# Fitting a nanobody to a charged face of a Crossiella oxidoreductase

A charged protein surface is already well served by water, so a binder must replace the interactions it displaces. This site on a deazaflavin-dependent oxidoreductase (nitroreductase family) from Crossiella posed that problem, with acidic residues and arginines lying among a few nonpolar side chains.

Target sequence: MTYLSSANAAERTLTLAAGPERPKLTYHTDGDRLVVFAAVGGAPQHPNWFHEVLTHPEVTVELDGETFPAVAAVTTGPERYRIWSTAVRRTPALAEYQVRAGARTIPVITLRRREV

Starting nanobody: QVQLVESGGGPVEAGGSLRLSCAASGRTDDILRMAWFRQAPGKEREFLSVLGWISRRLSIADSVKGRFTMSRDPAKITVYLQMNGLKPEDTAVYYCAARTLGSSASYRSASVYDDWGQGTQVTVSS

A model of the two together, with the target as the first chain:
């Protein structure tokens, strides 16, 4: 039986346009920022789109029928810990992905809408 | 569930202005869009405006464009409806609504909003 409380989880995705990469990612929120994870189901290597974001942090977000520019930032330290902990409580699968990823620490990336 | 509480309604003379507020609480991190609707006696609920919470994209119904605008205060998780040049025809109960699901349904239909406030009465006298 695969019935989930699907309303929020199934519909909480965005498309991130980072250079040639256009992954569809599950997102969370942190205030007025979106949060995405370079989890790749716990794969041992970072996805290509993460490397694109590091090089060119000005990205485009497609969410709920809207498209807007954003700036990506990789979180570290206490900020990463806070966001990760909150996200795991909501999406326990993230903890499973971190176990599978082994030595690779899954990046936690914020997306802030760029200028009005 | 997101709880919504409207305020700022009341009597106002024609030509006057009011600012309505809608404060959100509860699972506010799920909010995608917030909207204002109104309902006059004997009429269906009418779409007025919608604001994308993250995108900040604003859409306003043609019937009130130029007189009404919508804004937000993200620190207070609150949206506002600024109403100028009020007319007796604007007399209605004004409702705040929140959309927390990410489907691509129309934003102008009341049916796509998951949570609603109790409404605040605006009465415009001539």

All structures and binding outcomes here were computed rather than measured. Numbering runs sequentially along each chain, without an antibody scheme.

All three of the nanobody's binding loops, CDR1, CDR2 and CDR3, reached the target. Each step mutated the parent sequence, meaning the best nanobody so far, and only improvements were carried forward.

## CDR1 and the target's Asp64

The first step combined R33K and L101F. Binder Arg33 formed salt bridges with target Asp64 and Glu66 and hydrogen-bonded to the Asp64 backbone, while binder Leu101 touched target Glu11. The predicted interface was better than that of the parent sequence, and both mutations were kept. Lys33 retained the Asp64 interactions without the Glu66 salt bridge, and Phe101 met target Ala10. These contacts did not explain the gain.

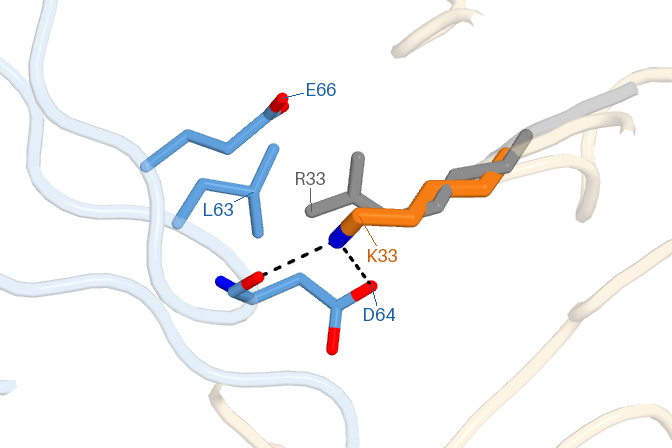
R33K beside target Leu63, Asp64 and Glu66, with the old side chain gray, the new one orange and target residues blue. Here and below, any dashes link polar atoms that lie close in one sampled model; some don't hold up in repeat predictions, and the text doesn't count them.

Next came D30E and K33Y. Binder Asp30 paired with target Arg12 and Arg90, and binder Lys33 with target Asp64. Predicted binding worsened sharply, and the nanobody could not be placed reliably. Tyrosine removed a positive charge and glutamate lengthened an acid, so either may have disrupted the pairing.

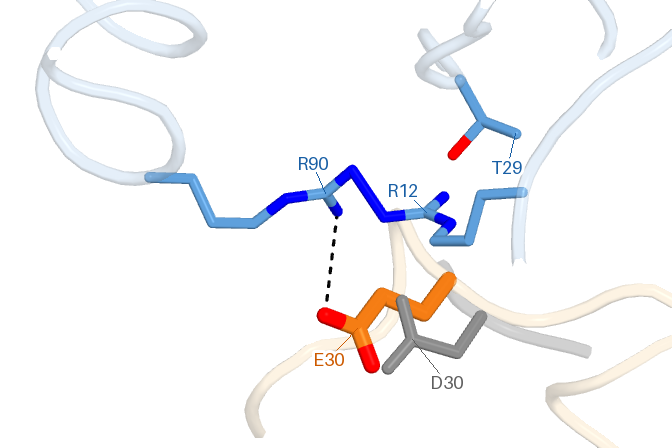
D30E with target Arg12, Thr29 and Arg90.

L32T replaced a leucine resting against target Leu63 and Asp64. The change was predicted to hurt binding badly. No dependable bound arrangement emerged, perhaps because threonine was too short and polar to cover this patch.

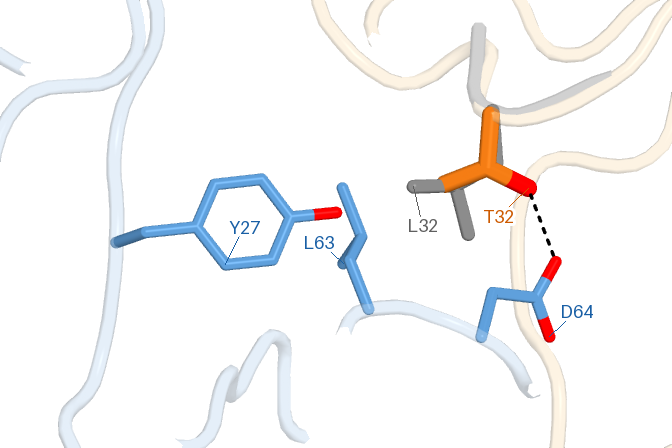
L32T with target Tyr27, Leu63 and Asp64.

## The surface around the target's Leu63

G102P altered a CDR3 glycine that only grazed target Asp64. Here, modelled binding improved, and proline was kept. Pro102 lay against target Arg12, Tyr27, Leu63 and Asp64. Binder Leu32 also reached target Tyr27, and binder Ser103 gained a backbone hydrogen bond to target Asp64. Proline probably filled empty space while stiffening the loop.

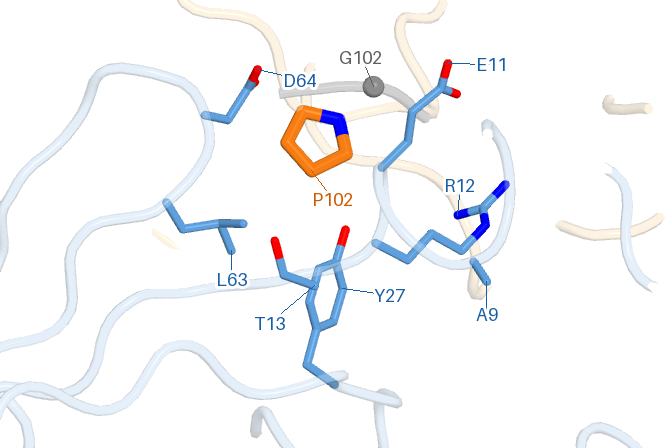
G102P with target Arg12, Tyr27, Leu63 and Asp64.

F101Y and S103F changed the ring touching target Arg12 and the serine whose backbone bonded to target Asp64. The variant's estimated affinity was lower than that of the parent sequence. Tyr101 shifted to target Asn8, while Phe103 lost the hydrogen bond and scarcely reached Asp64. The added bulk may have displaced the loop.

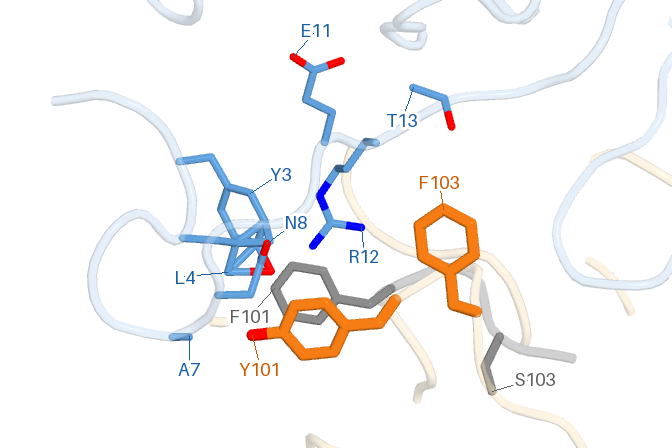
F101Y and S103F with target Asn8, Glu11 and Arg12.

L32V came with S55R. Binder Leu32 touched target Tyr27, Leu63 and Asp64, while binder Ser55 hydrogen-bonded to target Glu66 and Arg113 and touched Phe68. The computed interface was far worse. Val32 kept only Asp64, and Arg55 lay against Glu66 and Phe68 without the hydrogen bonds. Salt bridges to target Arg90 and Glu115 also disappeared, despite new contacts elsewhere. Either mutation could have unsettled the fit.

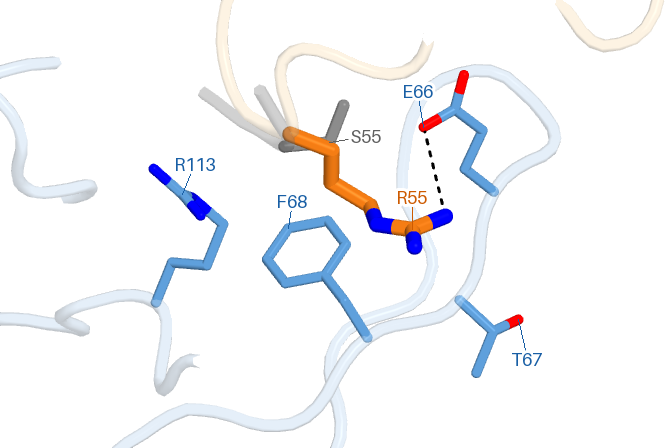
S55R with target Glu66, Phe68 and Arg113.

F101L restored leucine where phenylalanine leaned on target Arg12. Predicted binding held, so Phe101 stayed. Leucine made the same contact, suggesting that a ring was unnecessary and that R33K may have mattered more in the first step, although the background had since changed.

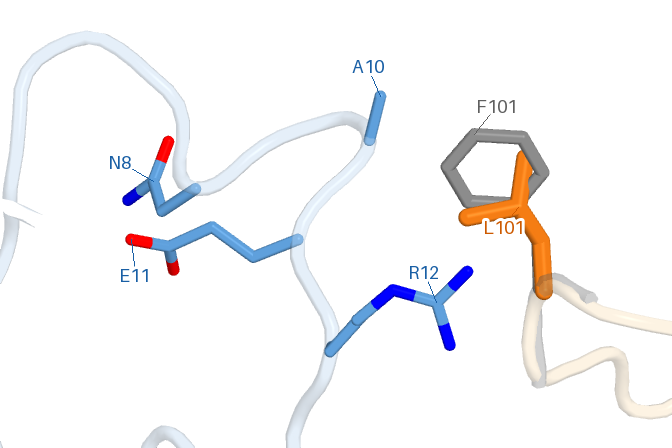
F101L with target Ala10, Glu11 and Arg12.

## Polar contacts across the loops

R27Q removed a binder positive charge lying near target Arg90. The change was computed to be neutral and was not kept. Gln27 found no lasting contact, and binder Asp29 lost its salt bridge to Arg90, which may have offset any relief from repulsion.

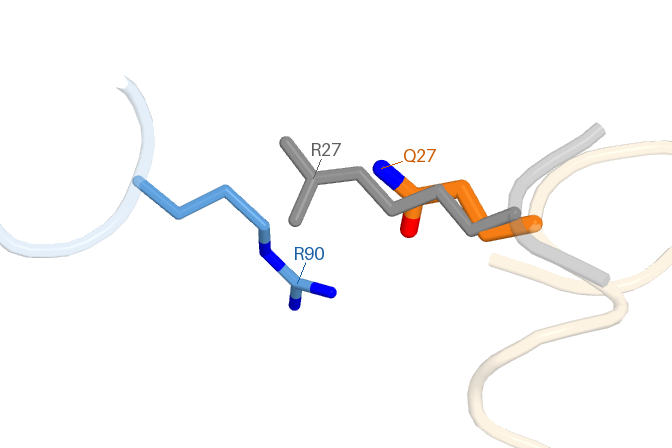
R27Q with target Arg90.

W53R replaced a CDR2 tryptophan that had no consistent partner on the target. In this case predicted binding improved, and arginine joined the parent sequence. Arg53 hydrogen-bonded to the backbone of target Gly31, although the bridge from binder Asp29 to target Arg90 was lost. A long hydrogen-bond donor plausibly suited this target loop.

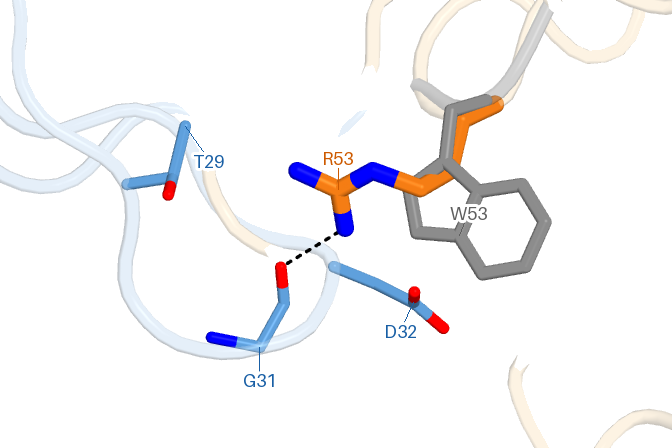
W53R with target Thr29, Gly31 and Asp32.

S103T added a methyl group where the binder backbone bonded to target Asp64. Estimated affinity stayed close to that of the parent sequence. Thr103 preserved the bond, which needs no side-chain atoms, while binder Pro102 lost contact with target Tyr27 at no evident cost.

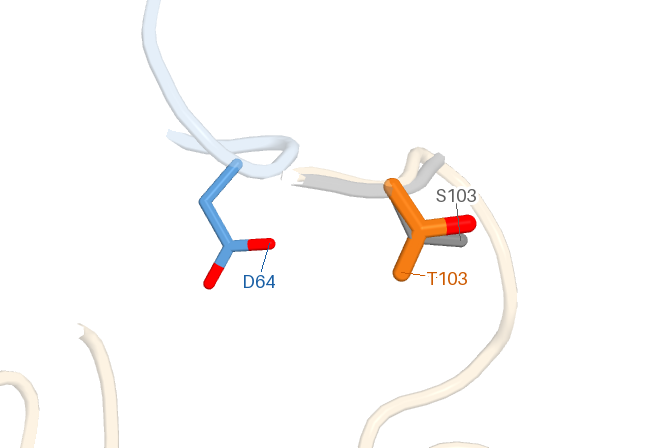
S103T with target Asp64.

D29Y changed an aspartate whose backbone hydrogen-bonded to target Thr29. The modelled interface was about equal to that of the parent sequence. Tyr29 kept that bond and rested on target Arg90, and binder Arg53 gained a bond to Thr29. Binder Asp30, however, lost its Arg90 salt bridge, so gains and losses may have cancelled.

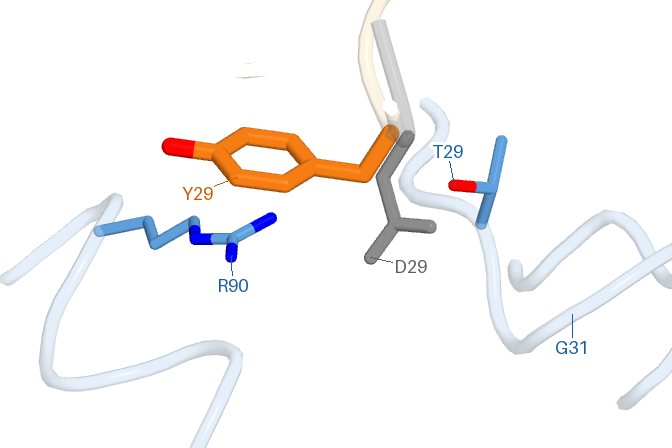
D29Y with target Thr29, Gly31 and Arg90.

G52S and V112T altered two binder residues without persistent target contacts. Computed binding improved, and both were carried forward. Ser52 formed a hydrogen bond to target Glu66, whereas Thr112 still had no partner. The new bond offered a plausible explanation, but neither mutation was tested alone.

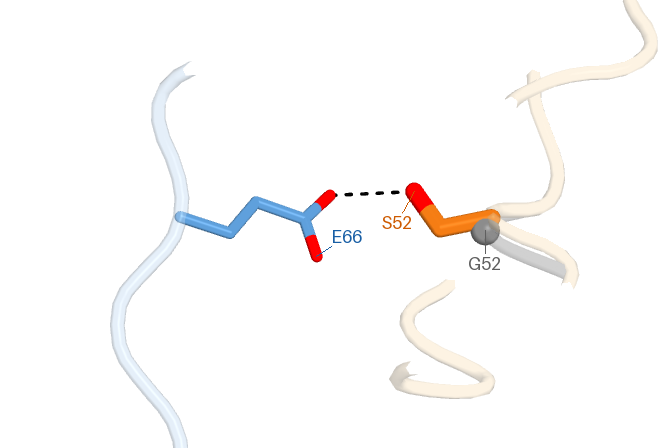
G52S with target Glu66.

## Packing against the target's strands and loops

R56Y was paired with P102S. Binder Arg56 formed salt bridges with target Asp32 and Glu115, and binder Pro102 covered target Arg12, Tyr27, Leu63 and Asp64. The pair was predicted to hurt binding severely. Tyr56 offered only a hydrogen bond to Asp32, and Ser102 touched and bonded to Asp64 alone. Lost charge pairing, lost packing or both could have been responsible.

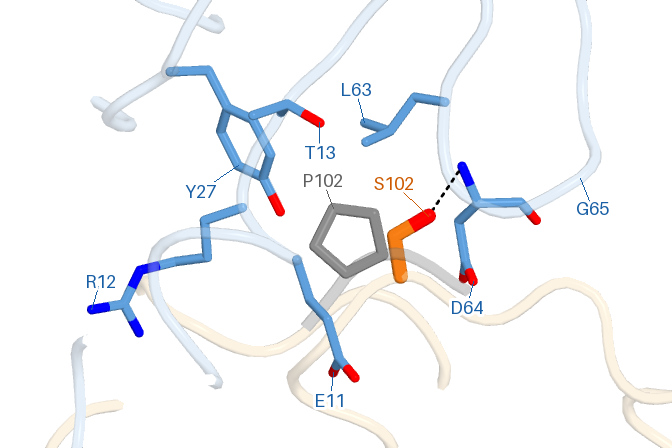
P102S with target Arg12, Tyr27, Leu63 and Asp64.

I54V trimmed an isoleucine seated against target Asp32, Leu34 and Phe68. With this mutation, predicted binding suffered. Val54 touched target Leu63, Glu66 and Phe68 instead. Binder Leu32 lost target Tyr27 and Leu63, and binder Asp29 lost its bond to target Thr29. Removing a single carbon apparently shifted the neighbouring loop too.

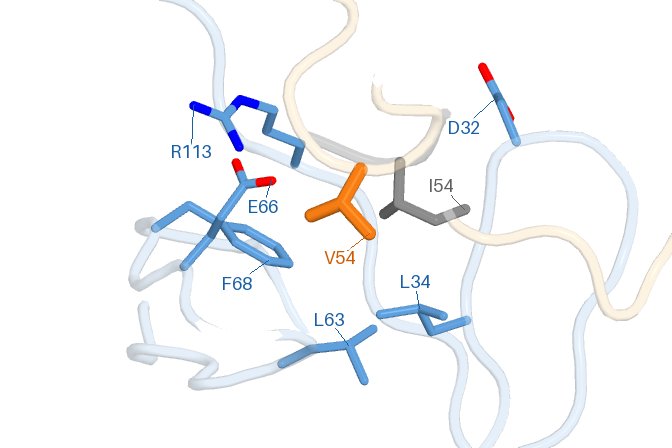
I54V with target Asp32, Leu34, Leu63, Glu66 and Phe68.

F101M and D114N changed a ring lying on target Ala10 and Arg12 and an aspartate with no regular target contact. Estimated affinity was close to that of the parent sequence. Met101 kept both contacts and added target Glu11, while Asn114 remained unengaged. This target loop seemed to accept several side-chain shapes.

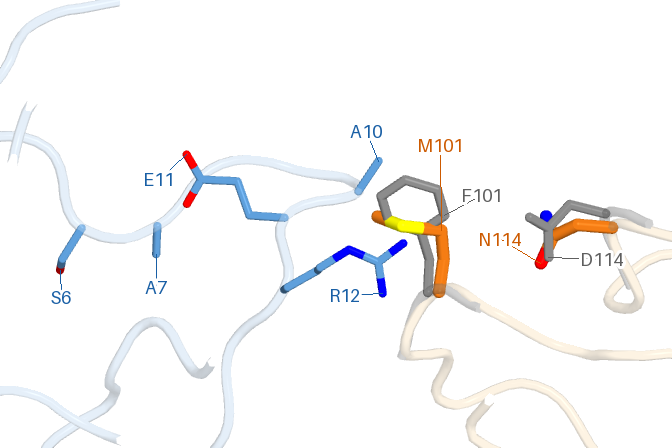
F101M and D114N with target Ala10, Glu11 and Arg12.

L32I and F101Y revisited the leucine on target Tyr27, Leu63 and Asp64 and the phenylalanine on target Ala10 and Arg12. The predicted interface was about as good as before. Tyr101 added target Glu11, while Ile32 touched only Asp64, as valine had. Contacts alone therefore did not explain position 32, although isoleucine's leucine-like size and nonpolar character may have helped.

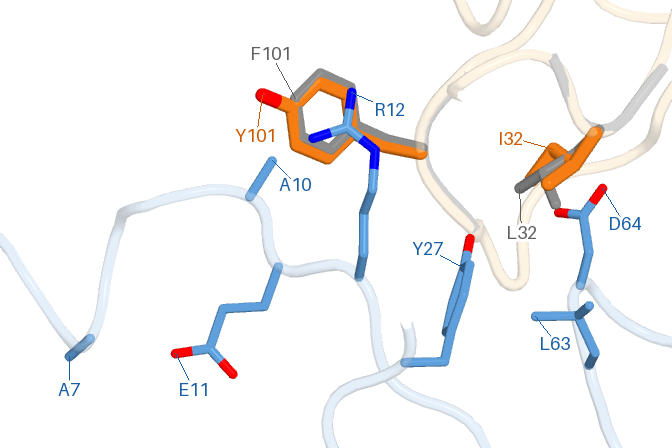
L32I and F101Y with target Ala10, Arg12, Tyr27, Leu63 and Asp64.

P102V and S111P changed the proline against target Arg12, Tyr27, Leu63 and Asp64 and a serine without a stable target contact. Modelled binding worsened. Val102 reached only Asp64, Pro111 found no partner, and binder Arg27 stopped resting on target Arg90. Valine may have lacked proline's shape, or the new proline may have distorted CDR3.

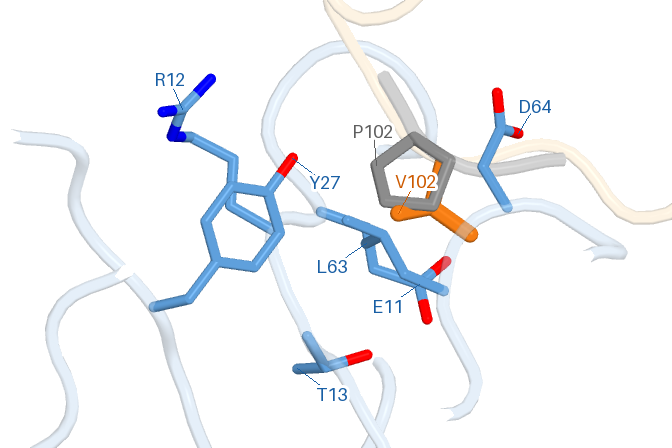
P102V with target Arg12, Tyr27, Leu63 and Asp64.

## The interface as a whole

The best design carried R33K, G52S, W53R, L101F, G102P and V112T. It was predicted to bind far better than the starting nanobody, with a confidently modelled interface.

Final sequence: QVQLVESGGGPVEAGGSLRLSCAASGRTDDILKMAWFRQAPGKEREFLSVLSRISRRLSIADSVKGRFTMSRDPAKITVYLQMNGLKPEDTAVYYCAARTFPSSASYRSASTYDDWGQGTQVTVSS

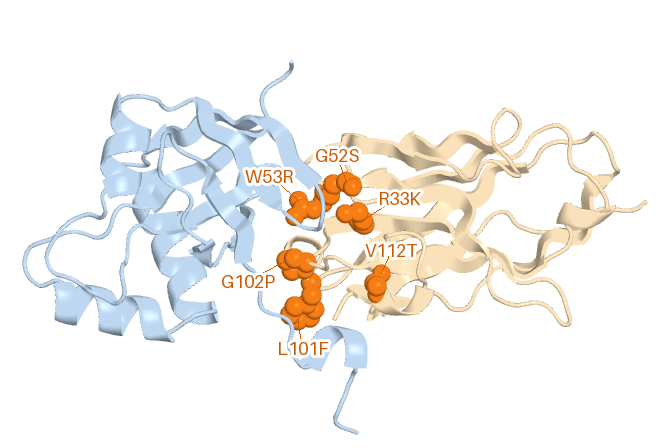
The final complex, with the target pale blue, the binder pale orange and side chains that differ from the start as orange spheres.

The predictions favored close nonpolar packing on target Tyr27, Leu34, Leu63 and Phe68. On the binder, that meant proline at 102, isoleucine at 54 and a leucine-sized hydrophobic residue at 32.

Around that patch, the favored design matched charges. Binder Lys33 and Arg99 paired with target Asp64, binder Asp30 with target Arg12 and Arg90, and binder Arg56 with target Asp32 and Glu115. Small hydroxyl side chains at binder positions 52 and 55 bonded to target Glu66, and binder Arg53 reached the backbone of target Gly31.

Binder positions 27, 29 and 101 appeared tolerant. The predictions argued most directly against threonine at 32 and valine at 54. Less certainly, because these mutations came in pairs, they disfavored replacing Pro102, removing the positive charge at 33 or 56, and putting bulky residues at 55 or 103.